Editing a minibinder against a fission yeast mitochondrial protein

The surface this binder covers joins the target's N-terminal loop, two helical stretches and nearby tryptophan-bearing loops, mixing aromatic rings and prolines with polar and charged groups. It belongs to the mitochondrial NADH-ubiquinone oxidoreductase 24 kDa subunit homolog C11E3.12 of Schizosaccharomyces pombe.

Target sequence: MKPIRFFKPENLQLAKAILARYPLRFQSAALVPLLDLAQRQHGTWIPPTAMYEIASLAGVSIDYVHSLILAYPNDFFWRPKKPRVRICNSWMCQQAAEEQGNSNWDSQCRSVATKYGFDVENTGCLGNCFQGPAMWINDKIYGVNTKEKLVDIMEALTQKKN

Starting binder, with 67 residues and two helices: HILEEIVVEIVDEIHYIIFDIIEKIIKKSKKKKKKKHKKKAKKIIKILYKISDIVQKIGEIIIDIIN

Predicted structure:
């Protein structure tokens, strides 16, 4: 009985090469690179099917794999997380948008972000409003002043074109 | 094979439910200081991983039958 295949053939070969770097009783040392490879193939998270193939390849239990993902919550994700945008509404960013003639910038950002499936929040300045208008997309700060630039960023992050 | 993709998605959705429960139990047990409560949490988590393994095996069997 074959496990459900997750890795593409080229990535399966890479996974086997990674495992070959470690002794048979130390195959668990390969888990972090294997998880990274799986997340890169899938996009932004490691689905349970990938966890099971990794567990089979490395000779470990599913609880060990899932526990390792939970131990690195900033690096590995085991479920699709809803992406989010935090739009800075500080006075500095509001002034920057108004000086650029874009008093509806918040509305434009919300429209674009919602189209790409992002949750939209407002946030205060955390000392990072250096090139307003500023926003945090997922956990990274961006200075974004055009709709086209925002679309480019969101297409890159979601791997969707609109 | 549209059927294979549907089976994989269903299996993953069940796993997401199970793993979410496991994560909640882990977070709850970290709040509890007593060794008895941690032991009960570990036992429940072990059972949930076994259920997840059964779900995965059923999915593998279904896909094997389809193919």
């Amino acid at each position: 009985m074959k496990p459900i295949r997750f890795f593409k053939p080229e990535n399966l070969q890479l996974a086997k090469a990674i495992l070959a770097r470690y002794p048979l009783r130390f195959q668990s040392a390969a888990l972090v690179p294997l998880l990274d490879l799986a997340q890169r193939q899938h996009g932004t998270w490691i689905p349970p099917t990938a966890m099971y193939e990794i567990a089979s390849l490395a000779g470990v239990s599913i609880d060990y794999v899932h526990s390792l993902i939970l131990a690195y919550p900033n690096d590995f994700f085991w479920r699709p997380k809803k992406p989010r945008v935090r739009i800075c509404n500080s006075w500095m960013c509001q002034q920057a948008a108004e000086e650029q003639g874009n008093s509806n910038w918040d509305s434009q950002c919300r429209s674009v972000a919602t189209k790409y499936g992002f949750d939209v929040e407002n946030t205060g300045c955390l000392g990072n409003c250096f090139q307003g208008p500023a926003m945090w997309i997922n956990d990274k700060i961006y200075g974004v002043n055009t709709k086209e630039k925002l679309v480019d960023i969101m297409e890159a992050l979601t791997q969707k074109k609109n | 094979h549209i059927l294979e993709e549907i089976v994989v998605e269903i299996v993953d959705e069940i796993h997401y439910i199970i793993f979410d429960i496991i994560e909640k139990i882990i977070k709850k047990s970290k709040k509890k200081k007593k060794k008895k409560h941690k032991k009960k949490a570990k036992k429940i988590i072990k059972i949930l991983y076994k259920i997840s393994d059964i779900v995965q095996k059923i999915g593998e069997i279904i896909i094997d039958i389809i193919n």

All structures and binding changes here are computed, not measured. Each mutant is made from the best binder so far, called the working design, and compared with it.

1. Will H1S let the binder engage the target more strongly? Yes, slightly more strongly, in the prediction. Position 1 lies in the loop at the binder's tip, where neither histidine nor serine keeps in touch with the target, so contacts do not explain the gain. H1S enters the working design.

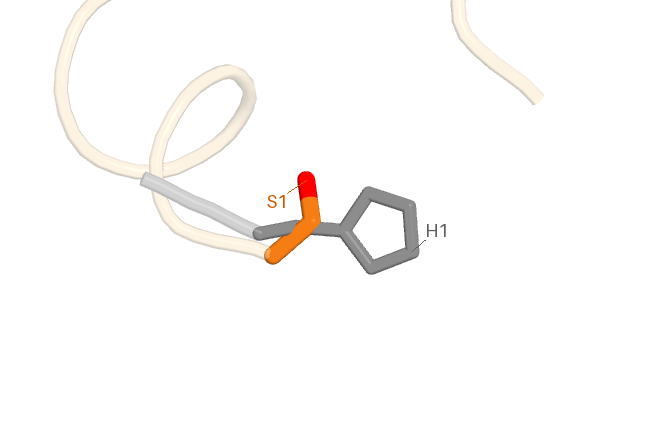
H1S has no target residue near enough to draw; close-ups show old side chains in gray, new ones in orange and target residues in blue. In every panel, a dashed line is a polar contact in that particular model; some don't hold up in repeat predictions, and the text doesn't count them.

2. If we make Y16N and K57V, do we lose affinity? No, predicted affinity is kept. On the binder's first helix, Tyr16 hydrogen-bonds to target Trp45 and lies against Pro48, Trp78, Arg79 and Pro80. The smaller asparagine retains only Pro48 and Trp78, and binder Glu23 loses its salt bridge to target Arg79. On the second helix, valine settles against target Met1, which lysine only grazed, perhaps compensating. Neither edit is kept.

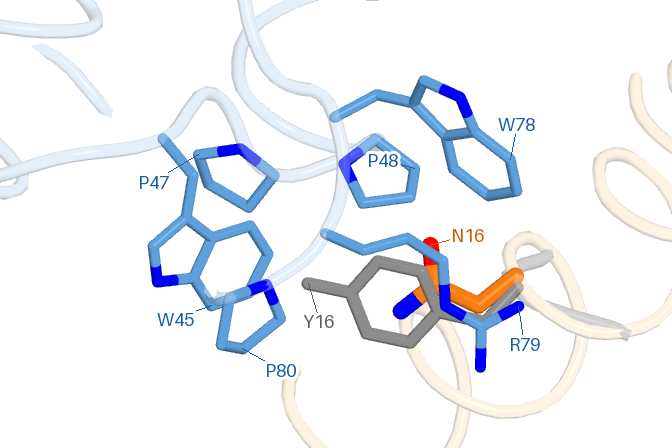
Y16N beside target Trp45, Pro48, Trp78, Arg79 and Pro80.

3. What verdict describes the predicted effect of H15M, S52M, D53F and I63K on binding? Decline, and a large one. In the working design, Ser52 and Asp53 hydrogen-bond to target Tyr52, His15 rests against target Pro48 and Tyr52, and Ile63 meets target Ile4. The mutant cannot be placed reliably, so its contacts are unknown. Removing polar partners from the tyrosine and putting a charge beside the isoleucine could both hurt. All four edits are dropped.

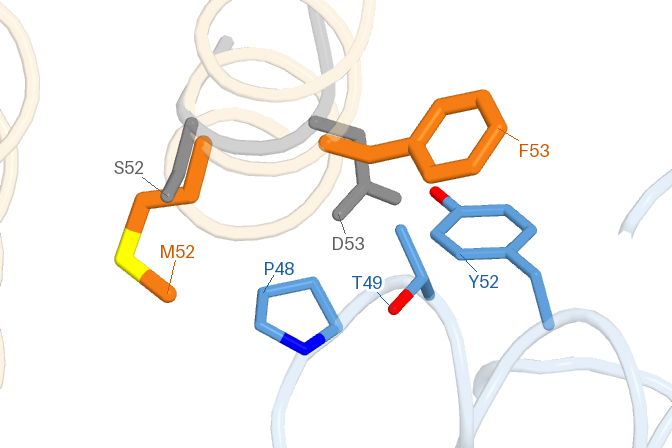
D53F and S52M with target Pro48, Thr49 and Tyr52, the old binder overlaid on the new pose.

4. How does the mutant with S1H, V7I, D12N and K40T rank against the working design? Level with it in predicted binding. Like aspartate, asparagine at binder position 12 touches target Pro48 and hydrogen-bonds to the backbone and side chain of Thr49, suggesting that these bonds need no charge. The other edited positions make no lasting target contact. The working design stays.

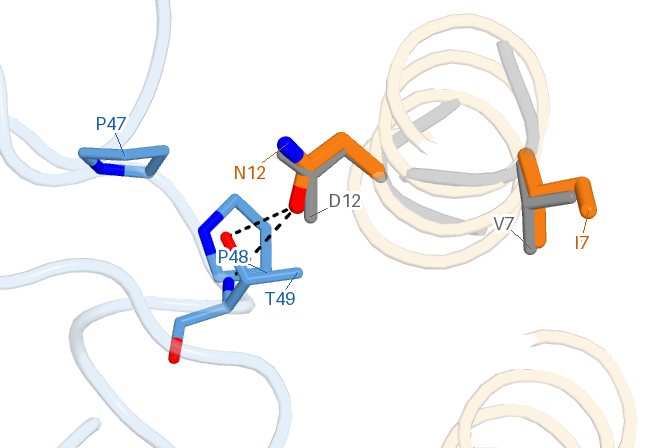
D12N and V7I with target Pro47, Pro48 and Thr49.

5. Will K40L and D53N strengthen the binder's hold? No, it is modelled as about equally strong. Binder position 40 stays off the interface, and Asn53 preserves aspartate's hydrogen bonds to target Tyr52. A salt bridge forms between binder Glu60 and target Lys2, while that between binder Glu23 and target Arg79 disappears. Neither edit is retained.

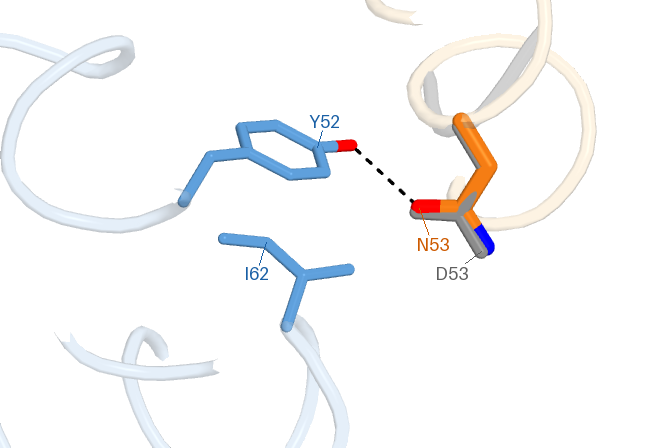
D53N with target Tyr52 and Ile62.

6. Does D53N alone cost affinity? No, computed affinity holds. The amide hydrogen-bonds to target Tyr52 as the carboxylate does, so the charge appears dispensable here too. Binder Val8 slips off target Ile4 without evident cost. The working design is unchanged.

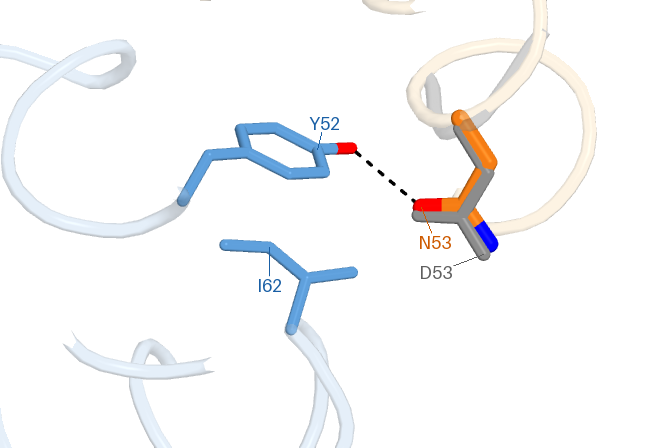
D53N beside target Tyr52 and Ile62.

7. What do H15N and I45T do to predicted binding? Improve it. On the first helix, His15 touches target Pro48 and Tyr52, whereas the smaller asparagine touches only Pro48. Binder Phe19 now also reaches target Ile62, so reduced bulk may let the helix seat better. Position 45, on the second helix, has no stable contact either way, but the two edits' effects cannot be separated. Both are carried forward.

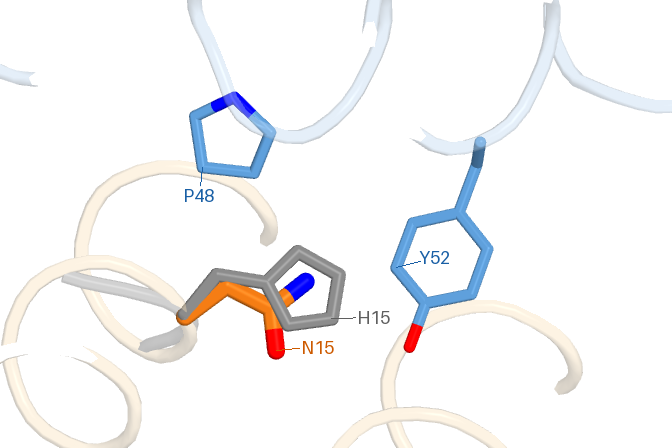
H15N with target Pro48 and Tyr52.

8. Where does E5D stand relative to the working design? Level with it in modelled binding. Neither acid at this first-helix position holds on to the target. Elsewhere, binder Asp12 gains packing against target Thr49, binder Tyr16 leaves target Pro48, and binder Lys27 nears the similarly charged target Arg79. The edit is set aside.

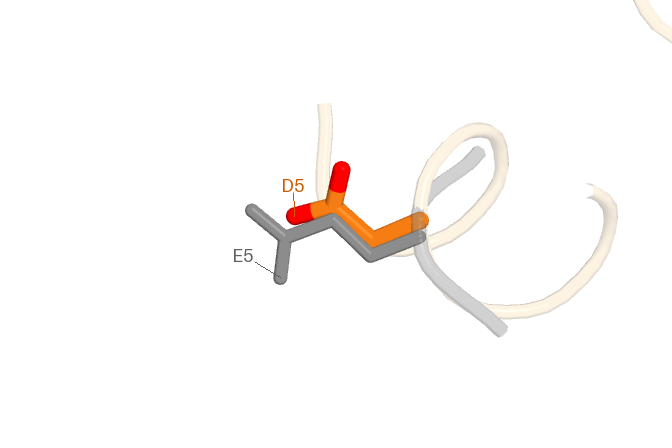
E5D, with no target residue close enough to show.

9. Will K32T and D53N make the binder grip more tightly? No, the predicted grip is probably weaker. Position 32 lies in the binder's connecting loop, off the interface. Asn53 keeps its backbone hydrogen bond to target Tyr52, but its side chain now merely rests there. That lost bond might matter, as might a change in the loop. Both edits are dropped.

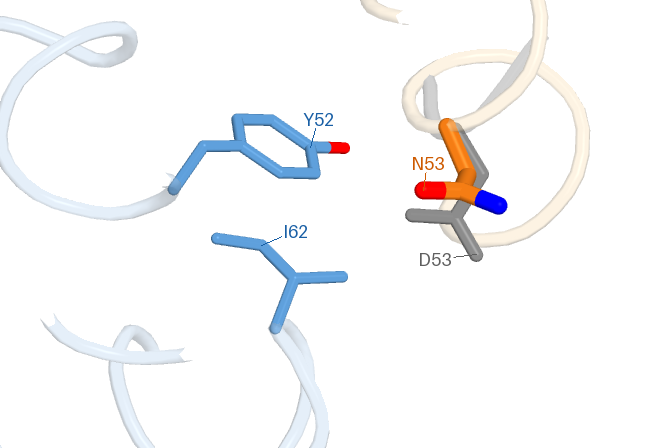
D53N near target Tyr52 and Ile62.

10. If we make Q56N and E60M, does affinity fall? No, it is expected to hold. On the second helix, the shorter amide at 56 still reaches target Tyr52, while methionine at 60 keeps target Ile4 but gives up Pro3. Binder Asp53 loses a hydrogen bond to target Tyr52, possibly offset by new first-helix packing against target Ile4 and Thr49. Neither edit is adopted.

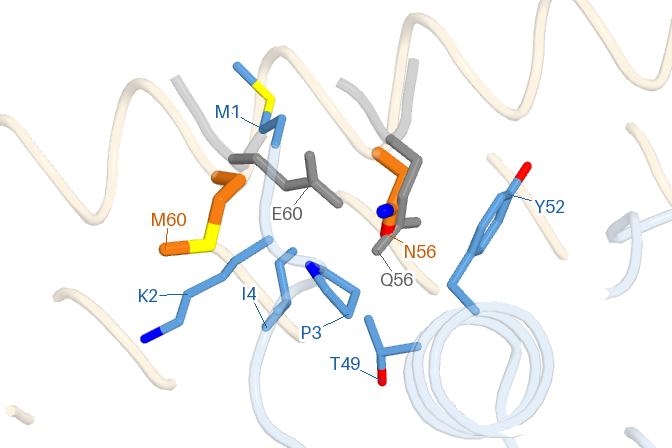
E60M and Q56N with target Met1 to Ile4, Thr49 and Tyr52.

11. What change in binding is predicted for V7T? None. Valine and its polar look-alike threonine both lack a lasting target contact at this first-helix position. Binder Val8 gains target Thr49 and binder Tyr16 gains target Pro47, while binder Ile22 loses target His66. The working design stands.

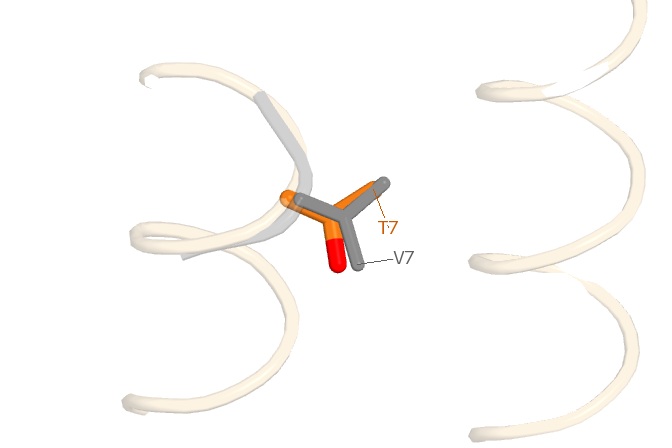
V7T, with no target residue in drawing range.

12. How does the mutant with I26L and K32T compare with the working design? Probably below it in predicted binding. Both isomers at position 26, late in the first helix, only brush target Leu70, and loop position 32 remains off the interface. Binder Tyr16 loses target Pro48, but mutant 8 tolerates that, so the contacts explain little. K32T, shared with mutant 9, is an unproven suspect. Neither edit is kept.

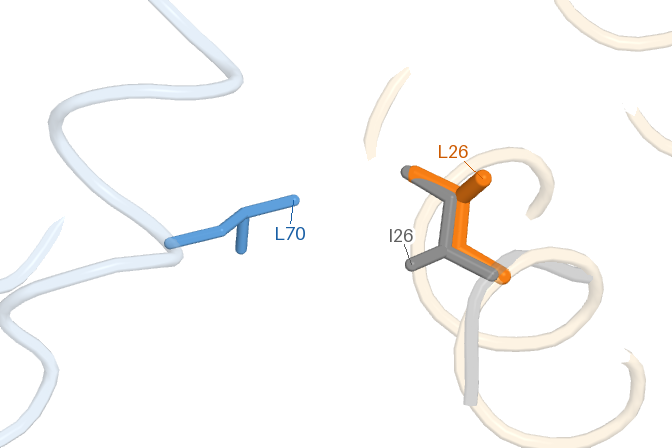
I26L beside target Leu70.

13. Will E5D, S29A, K40L and D53N make the binder engage more strongly? No, about as strongly, by prediction. The first three edits fall at helical positions without persistent target contacts. Binder Asn53 keeps only its backbone hydrogen bond to target Tyr52, suggesting that the side-chain bond is expendable. The working design remains.

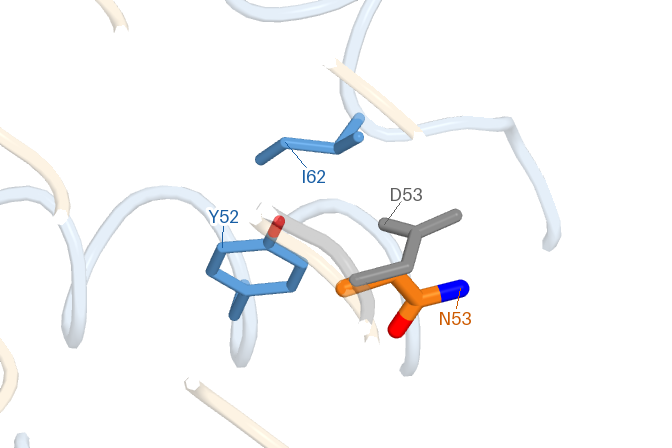
D53N alongside target Tyr52 and Ile62.

14. Do we lose affinity with I2M, E5D, I47K and D53N? No, we gain predicted affinity. Binder positions 2, 5 and 47 have no regular target contact before or after, and Asn53 again keeps just its backbone bond to target Tyr52. Binder Val8 gains target Thr49, as it does without benefit in mutants 10 and 11, so the cause is unclear. Methionine and lysine generally suit helices better than isoleucine does, which may help. All four edits join the working design.

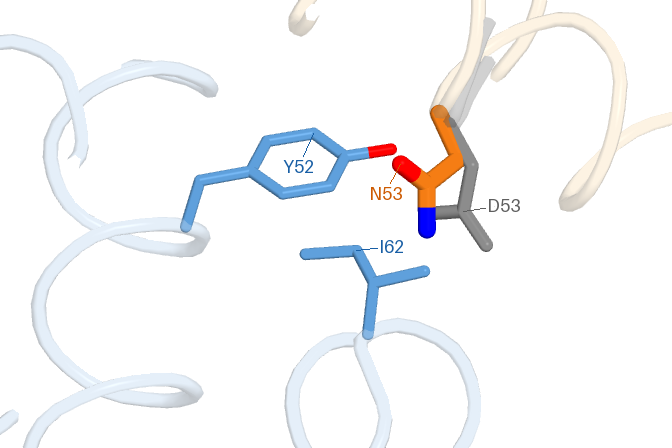
D53N shown with target Tyr52 and Ile62.

15. What word sums up the modelled effect of V8S, F19K, Q56W and I63W on binding? Decline, by a wide margin. Beforehand, binder Phe19 nestles among target Pro48, Met51, Ile62, His66 and Trp78, while binder Val8, Gln56 and Ile63 touch target Thr49, Tyr52 and Ile4, respectively. Afterward, no dependable bound arrangement emerges. Lysine would suit that largely nonpolar pocket poorly, and the tryptophans may crowd their neighbors, but no single edit can be blamed. All are discarded.

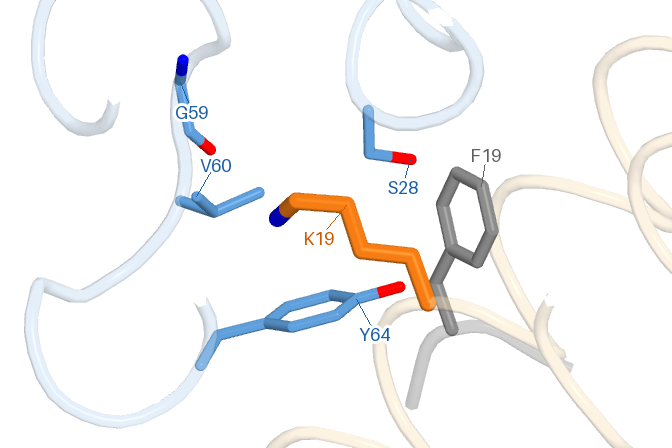
F19K with target Ser28, Gly59, Val60 and Tyr64, the old binder overlaid on the new pose.

16. Where does the mutant with N15H and Q56N rank against the working design? Slightly below it in computed binding. Histidine at binder position 15 keeps target Pro48 and regains Tyr52, which either amide at 56 also touches. Binder Phe19 loses target Ile62, and binder Asp12 loses a hydrogen bond to target Thr49. This partly reverses mutant 7 and suggests that asparagine fits position 15 better, though neither mutant isolates it. Both edits are dropped.

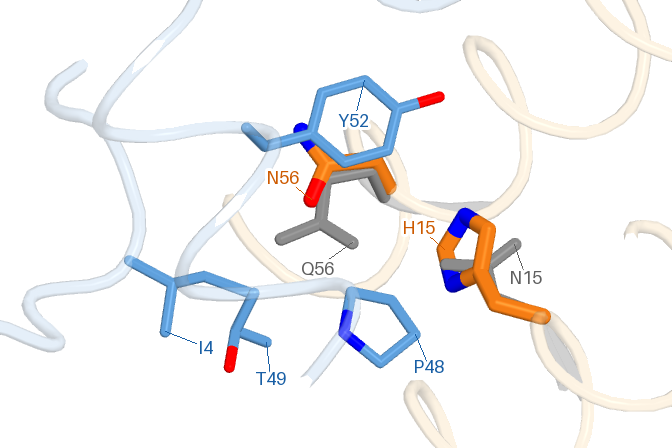
N15H and Q56N with target Ile4, Pro48, Thr49 and Tyr52.

The best design overall is mutant 14, which carries H1S, I2M, E5D, H15N, I45T, I47K and D53N. It is predicted to bind far better than the starting binder, with a confidently modelled interface.

Final sequence: SMLEDIVVEIVDEINYIIFDIIEKIIKKSKKKKKKKHKKKAKKITKKLYKISNIVQKIGEIIIDIIN

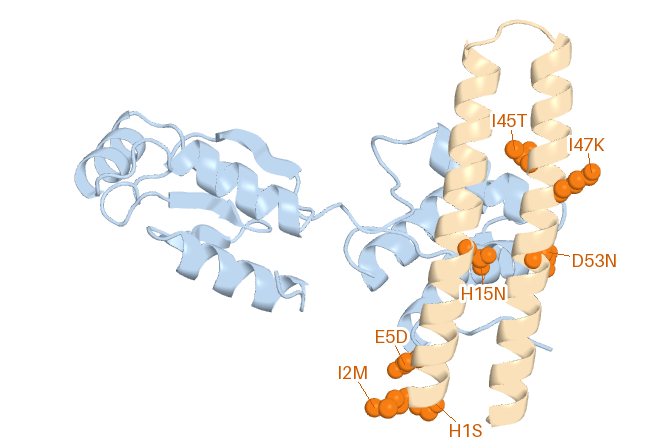
The final complex, with the target pale blue, the binder pale orange and side chains that differ from the start as orange spheres.

On the binder's first helix, the predictions favor aromatic Phe19 in the target's nonpolar pocket, a hydrogen-bonding side chain at 12 for target Thr49, and probably a small amide at 15 against target Pro48. Binder Tyr16 covers target Trp45 and Trp78, and binder Asp20 and Glu23 pair with target Arg79, though the tyrosine and the Glu23 bridge appear negotiable.

On the second helix, the favored design sets Tyr49 against target His66, Lys46 against target Asp63, polar side chains at 52, 53 and 56 around target Tyr52, and nonpolar Ile63 against target Ile4. Positions outside the interface seem to count as well. The predictions argue against combinations that put charge at 19 or 63 and bulky nonpolar groups around target Tyr52, and more tentatively against threonine at binder position 32.